Designing a nanobody against a DUF433 protein

The target is a DUF433 domain-containing protein from the Terrabacteria group.

Target sequence: MEFTGLRKSDDRAFPEITYVRGASGELVPVLRGTRLRVQTVVIAAHKWGFSPNQIATEYDLSEAQVNDVFAFYAAHSQEIDASIAAERIIEAANL

Starting nanobody, numbered sequentially along the chain: QVQLQESGGGLVQAGGSLRLSCAASGNTSSIDIMGWYRQAPGKEREFVAAIFIKGFTSYADSVKGRFTISRDNAKNTVYLQMNSLKPEDTAVYYCASNDGDYWGQGTQVTVSS

The two are predicted to dock like this:
């Protein structure tokens, strides 16, 4: 039985994406069966300009898996963008 | 924790070449992407080039054919070979790495006409 209450839980429209606990204890979306975070793929494409094919080959994924990440991002962009921004604020504060 | 150190900047005449280096140290096992951004006075920081560990590269349109990014994974170092330099390439060049948004302190490149 999956946990669904008021906390983050899997979006059944995106079965290849699941939430796992990160090092800080927060739930973060990853490709199911991997430790690869959705935001890692988004950053590679948006910040660094790599193509979906290059990302798939680099991380040993199928292009379908990369497309699943982008489809999830399109539906959850506010969540993912906020997570990226929060990490940038933490990094900018470190000496 | 990761530290990035740029080197190789300087003054060069238009049409000339420079080679920038960026060495990564610290917990480098998490670095998948290294690359370069640049910032000219009064402008926003802009993407220049990036490279994956497996060697795939990405370039801004403004530098394609003139700049080449490469990496030496054994040294955790990336290089930016900049050829056919133009005054428009004048900027502070920043080395950067992926996920965690690590940045170097920057190295000045000045291209005189």

All structures and binding effects here are computational predictions, and none is a laboratory measurement.

True or false: F56W with S58A, both in the binder's CDR2, would outperform the starting design, our first baseline? False, the pair is predicted to underperform. Tryptophan rests on the target's Gln54 and Thr57 just as phenylalanine does. Alanine still touches target Phe50 but lacks the hydroxyl that bonds to the backbone of target Trp48 and Gly49. That loss is a plausible cause, though the two replacements are not tested separately.

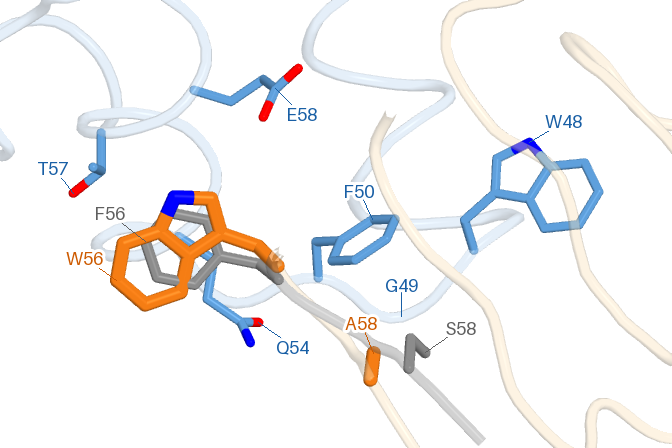
F56W and S58A near target Trp48, Gly49, Phe50, Gln54 and Thr57, with old side chains gray, new ones orange and target residues blue. In every panel, a dashed line is a polar contact in that particular model; the description keeps to bonds found in a majority of the models.

Do K54N and T57F in CDR2, with D99N in CDR3, bring about stronger binding? No, predicted binding weakens sharply. In the baseline, binder Lys54 forms a salt bridge with target Asp60, binder Thr57 bonds through its backbone to target Gln54, and binder Asp99 sits near the like-charged target Glu87. The variant has no reliable pose, so the contacts cannot show which change is responsible.

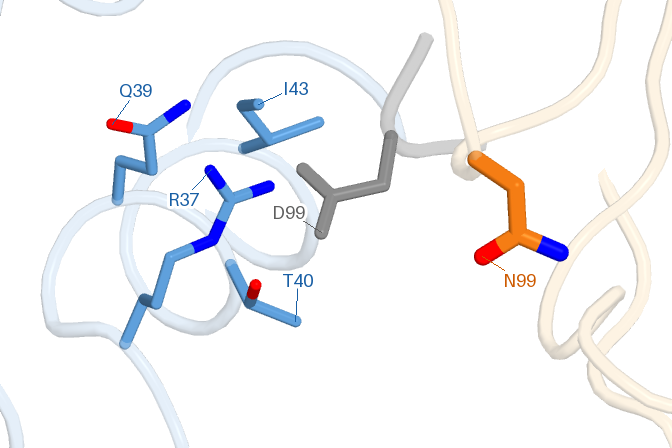
D99N near target Arg37, Gln39, Thr40 and Ile43.

What happens when the binder carries F52N? Predicted binding deteriorates. Phe52 in CDR2 lies against the target's Phe50, Ile55, Glu58 and Tyr59. The smaller, polar asparagine reaches only Glu58, with which it forms a hydrogen bond. The backbone bond from binder Ile53 to that glutamate disappears, and binder Asp32 moves close to its negative charge, so some of the cost may come from shifting neighbors.

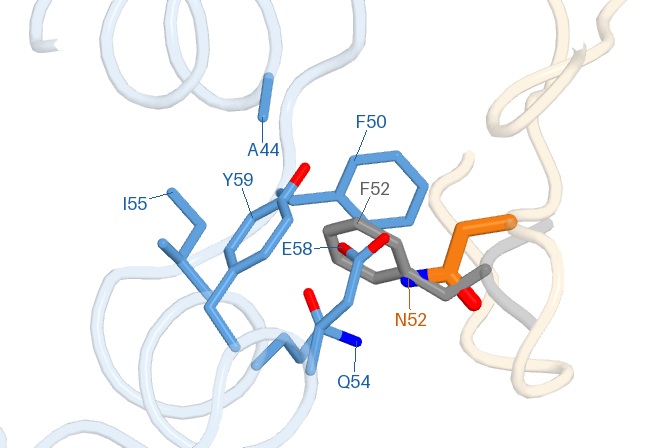
F52N among target Phe50, Ile55, Glu58 and Tyr59.

Would F52S bind more weakly than the baseline, or more strongly? Probably neither, as the two are predicted to be roughly equal. Serine also trades the ring's broad packing for a hydrogen bond to target Glu58. This time the binder's Ile53 backbone bond survives, and binder Phe56 gains contact with target Phe50 and Glu58, perhaps making up for the missing ring.

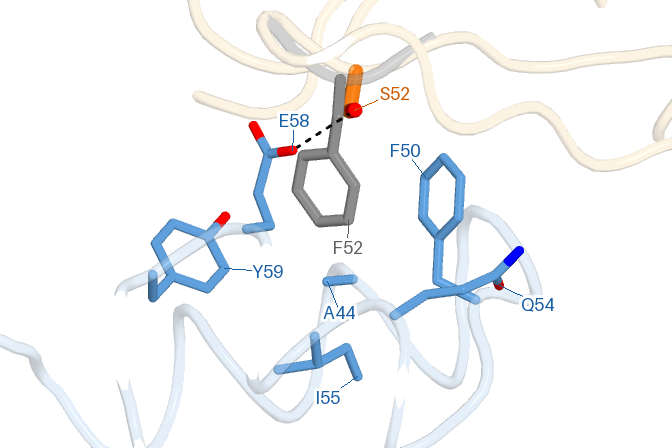
F52S with target Phe50, Ile55, Glu58 and Tyr59.

Could F52Y, K54P and N98Y together give a tighter hold? No, the predicted hold is far looser. Tyrosine adds a hydroxyl to the ring at 52, proline removes the lysine's charge and constrains the CDR2 backbone, and a large ring replaces CDR3's Asn98, which only grazes target Trp48. Any of these could be disruptive, and no dependable pose emerges to distinguish them.

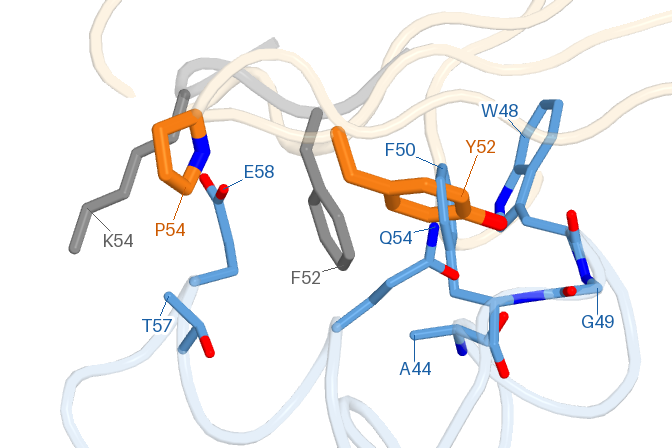
F52Y and K54P laid onto the earlier design's pose, near target Phe50, Gln54, Thr57 and Glu58.

Would N98V alone hurt the binder's grip? Yes, it is predicted to weaken binding greatly, leaving the binder without a convincing placement. The asparagine's faint contact with target Trp48 does not explain so large an effect. It may instead support a CDR3 shape that the branched, nonpolar valine cannot maintain.

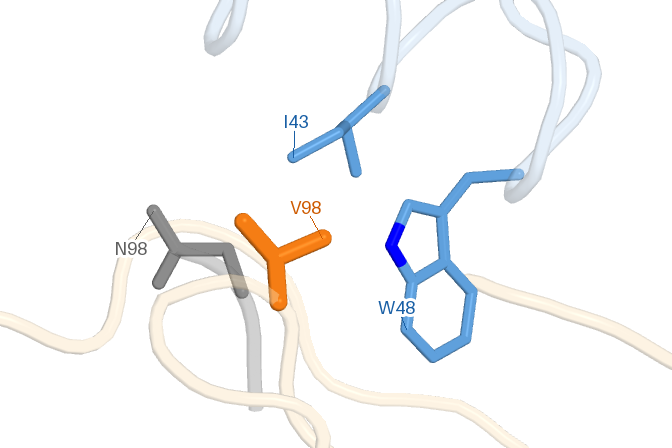
N98V beside target Ile43 and Trp48.

True or false: K54G would outperform the baseline? False, the two are predicted to tie. Glycine gives up the salt bridge with target Asp60 and the side-chain bonds to the backbone of target Thr57 and Glu58, and binder Ile53 loses its bond too. The backbone bond from position 54 to target Glu58 remains. The lysine's many contacts seem to be worth less than they look.

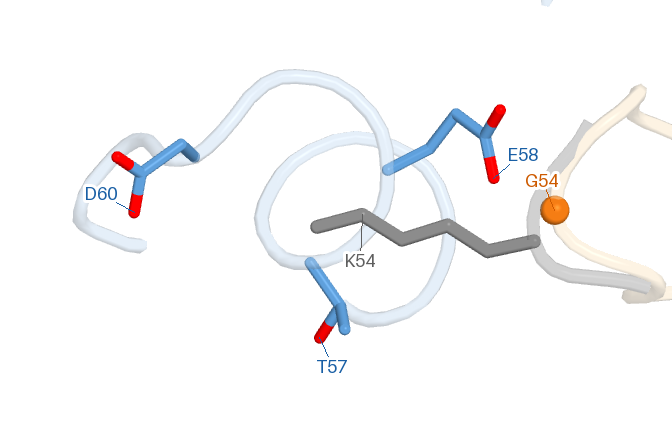
K54G near target Thr57, Glu58 and Asp60.

Does N98L bring about stronger binding? No, computed binding falls steeply. Leucine packs against the target's Ile43 and Trp48, where asparagine hardly makes contact, so the new contacts do not explain the result. Together with valine, it suggests that this CDR3 position tolerates a hydrophobic replacement poorly.

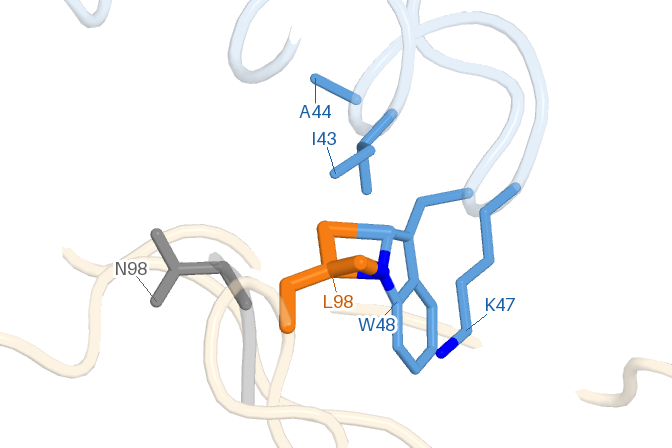
N98L near target Ile43, Ala44, Lys47 and Trp48.

What happens when CDR2 carries F52G, K54E and S58T? Predicted binding deteriorates badly, and no trustworthy pose is found. Glycine removes the ring that lies on target Phe50, glutamate puts a negative charge where the loop faces target Glu58 and Asp60, and threonine adds a methyl beside the hydroxyl that bonds to the target's backbone. Charge repulsion is one possible cause, but it is not isolated.

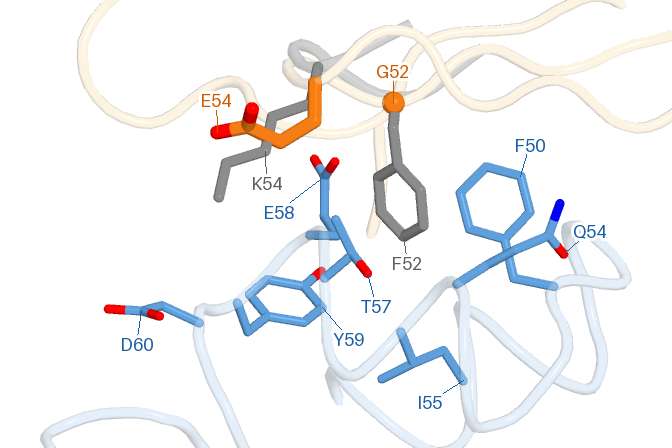
F52G and K54E near target Phe50, Glu58, Tyr59 and Asp60.

Would T57P bind more weakly or more strongly? Neither, with predicted binding about level. Binder Thr57 in CDR2 uses its backbone to hydrogen-bond with target Gln54, and proline keeps that bond. An interaction that needs no side chain may explain why such a different residue is tolerated.

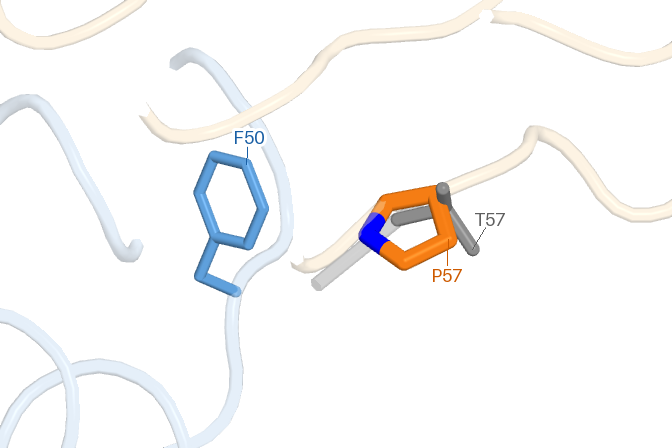
T57P with target Phe50.

Could F52L give a tighter hold? No, the modelled hold is looser. Leucine keeps contact with target Phe50 and Glu58 but loses target Ile55 and Tyr59, and binder Asp101 comes away from target Arg88. Leucine offers neither the ring's reach nor serine's hydrogen bond, which may be why being hydrophobic is not enough here.

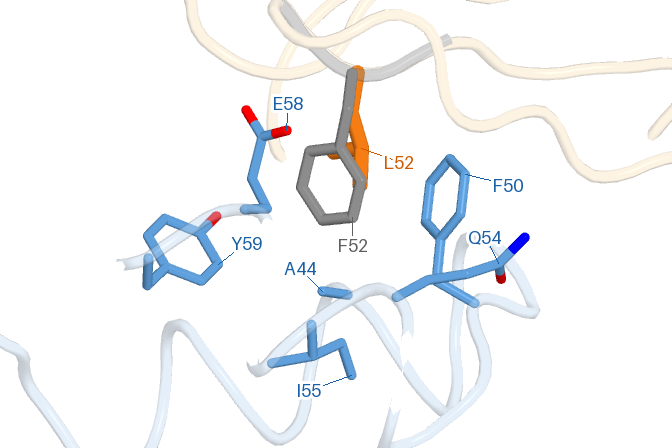
F52L among target Phe50, Ile55, Glu58 and Tyr59.

Would I33F hurt the grip? Yes, it is predicted to weaken binding by a wide margin. Ile33 in CDR1 nestles against the target's Ala44, Trp48 and Phe50. Phenylalanine keeps both aromatic partners but touches Ile43 in place of Ala44. The patch appears to suit isoleucine's compact, branched shape better than a broad ring.

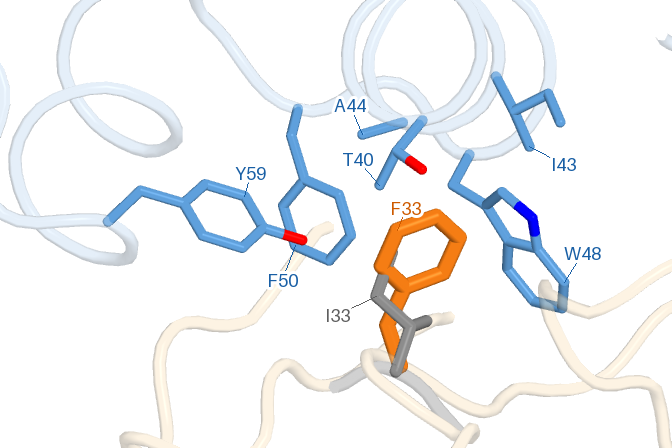
I33F near target Ile43, Ala44, Trp48 and Phe50.

True or false: S58G would outperform the baseline? False, it is predicted to do far worse, with no settled pose. Glycine can neither bond through a side chain to the backbone of target Trp48 and Gly49 nor offer one to target Phe50, and it makes the chain more flexible. This single replacement suggests that the binder's Ser58 is an important anchor.

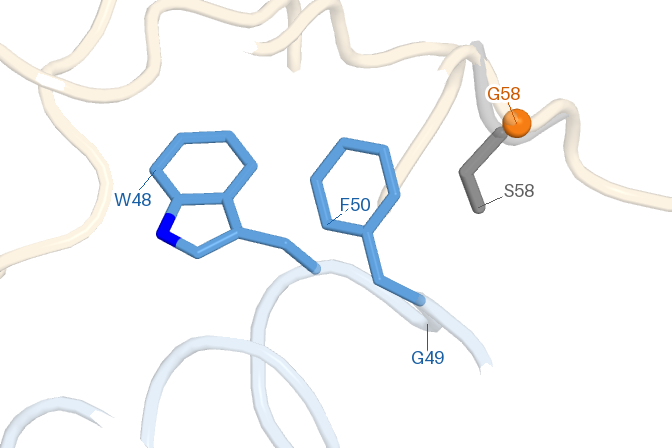
S58G laid onto the earlier design's pose, beside target Trp48, Gly49 and Phe50.

Does K54T bring about stronger binding? No, predicted binding weakens. Threonine touches and hydrogen-bonds to target Glu58, but the salt bridge with target Asp60 goes, as do the backbone bonds from binder positions 53 and 54. Glycine also lacks the salt bridge yet keeps its own backbone bond and ties, so backbone geometry may matter more here than positive charge.

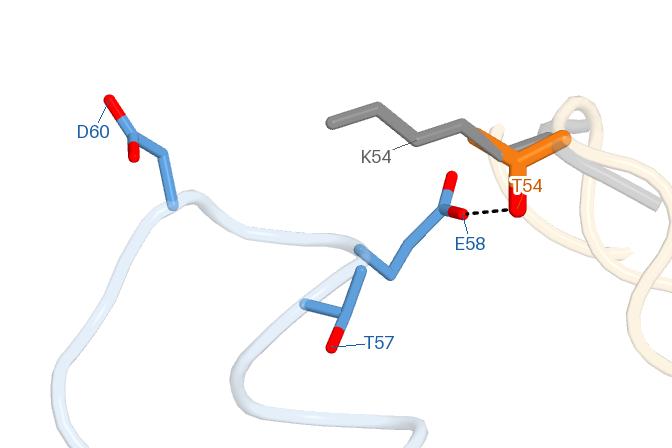
K54T near target Thr57, Glu58 and Asp60.

What happens when the binder carries F52T and I53N? Predicted binding improves, and this variant becomes the baseline. Threonine gives up target Ile55 and Tyr59 but both packs on target Phe50 and hydrogen-bonds to target Glu58, combining what leucine and serine each offer. Asn53 preserves the backbone bond to Glu58, and binder Phe56 gains contact with target Phe50, although binder Lys54 and Thr57 each lose a hydrogen bond. Neither replacement can be credited alone.

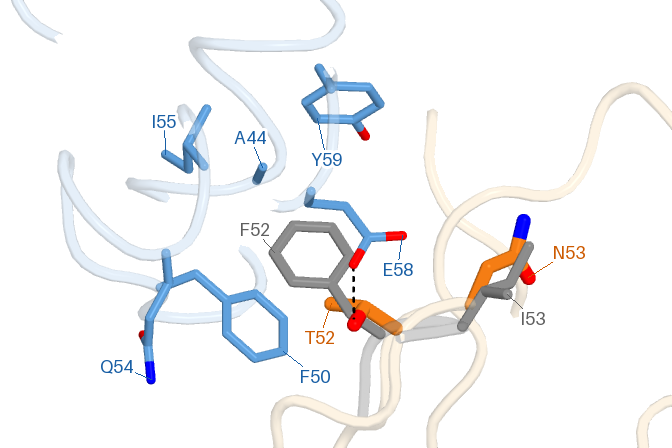
F52T and I53N near target Phe50, Ile55, Glu58 and Tyr59.

Would D32E and I33M in CDR1, with I51V in CDR2, bind more weakly or more strongly than this new baseline? Much more weakly, according to the prediction. Binder Asp32 packs on target Tyr59, whereas glutamate only brushes it and target Glu58. Methionine keeps target Trp48 and Phe50 but exchanges Ala44 for Tyr59, and binder Ala96 loses its contact with Trp48. Position 51 stays marginal. The loss of Ala44 echoes I33F, though the cause is not isolated.

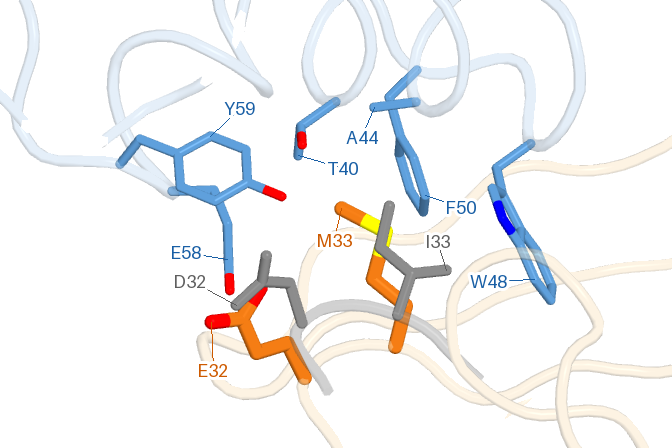
I33M and D32E near target Ala44, Trp48, Phe50, Glu58 and Tyr59.

Could S30E give a tighter hold? No, the predicted hold stays similar. Neither serine nor glutamate at this CDR1 position makes lasting contact with the target, so the added charge presumably has little to act on.

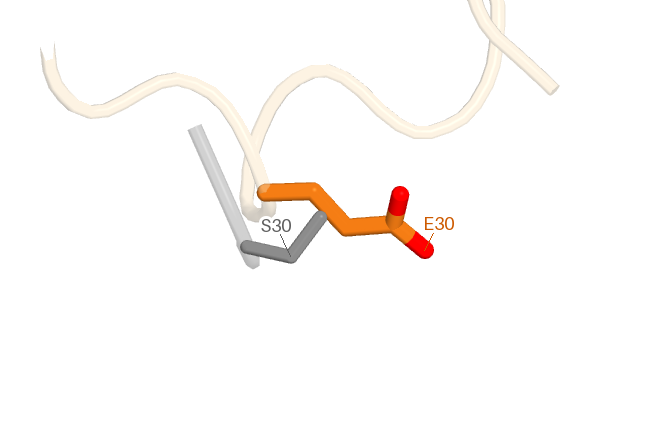
S30E, with no target residue close enough to be drawn.

Would I31Y and M34R in CDR1, with D101K in CDR3, hurt the grip? No, they are predicted to improve it, and all three enter the baseline. Ile31 has no steady target contact, but tyrosine packs against the target's Arg35, Leu36 and Tyr59 and bonds through its backbone to Tyr59, while binder Asp32 lets go of that residue. Position 34 stays off the interface, and position 101 only skims it before and after. The tyrosine is the likeliest contributor, though it is not tested alone.

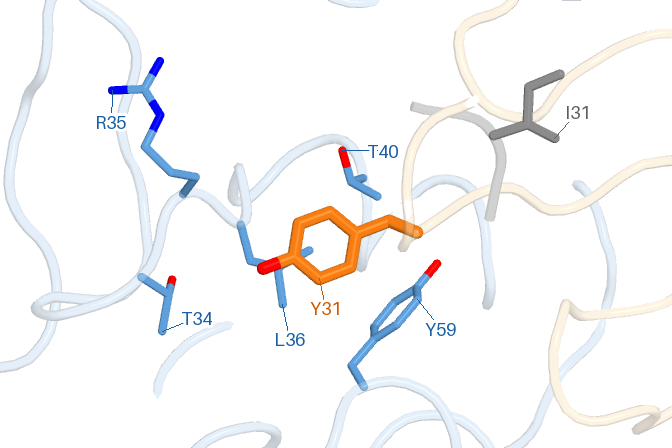
I31Y near target Arg35, Leu36 and Tyr59, with the old binder laid onto the new pose.

True or false: G100L would outperform the baseline? True, it is predicted to bind better, and it is kept. Gly100 in CDR3 makes only glancing contact with the target's Arg88, Ile89 and Ile90. Leucine instead lies against the helical residues Ile43, Lys47 and Trp48, probably covering more of the nonpolar surface around the tryptophan.

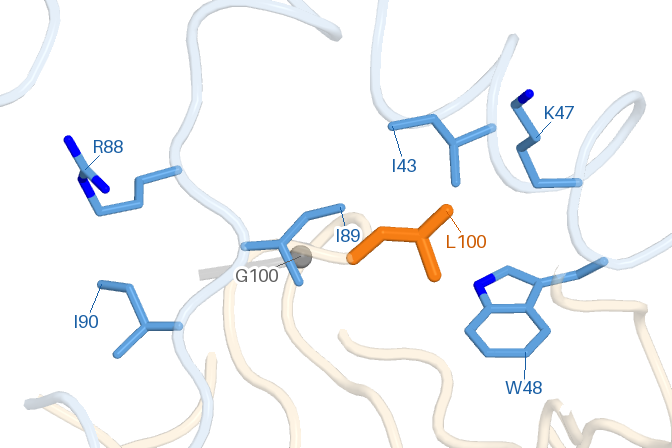
G100L with target Ile43, Lys47, Trp48, Arg88, Ile89 and Ile90.

The best design overall carries I31Y, M34R, F52T, I53N, G100L and D101K. It is predicted to bind far better than the starting nanobody, and its interface is modelled with confidence.

Final sequence: QVQLQESGGGLVQAGGSLRLSCAASGNTSSYDIRGWYRQAPGKEREFVAAITNKGFTSYADSVKGRFTISRDNAKNTVYLQMNSLKPEDTAVYYCASNDLKYWGQGTQVTVSS

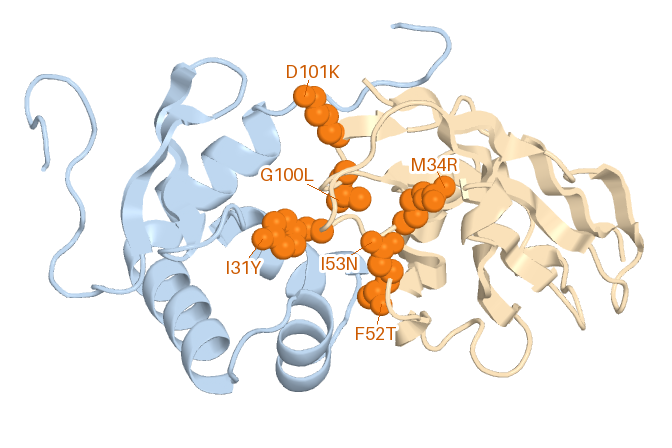
The final complex, with the target pale blue, the binder pale orange and the side chains that differ from the start shown as orange spheres.

The predictions favor a close, mostly hydrophobic fit around the target's Trp48 and Phe50. Binder Ile33 and Ala50 touch both, while framework Tyr37 and Phe47, with Ala96 and Leu100 in CDR3, also surround the tryptophan. Position 33 does best with isoleucine's branched shape, and position 100 gains from an aliphatic side chain that reaches target Ile43 and Lys47.

Around that core, the favored design has a small hydroxyl at binder position 58 to bond with the backbone of target Trp48. Threonine at 52 bridges target Phe50 and Glu58, and the backbone of binder positions 53 and 54 holds the same glutamate. An aromatic residue at 31 extends the interface to target Arg35, Leu36 and Tyr59. In the final model, binder Asp99 also forms a salt bridge with target Arg37 and a hydrogen bond with target Thr40.

The predictions argue against a bulky ring at binder position 33, valine or leucine at 98, glycine at 58, asparagine or leucine at 52, and threonine at 54. Glutamate at 30, glycine at 54 and proline at 57 are tolerated but bring no predicted gain.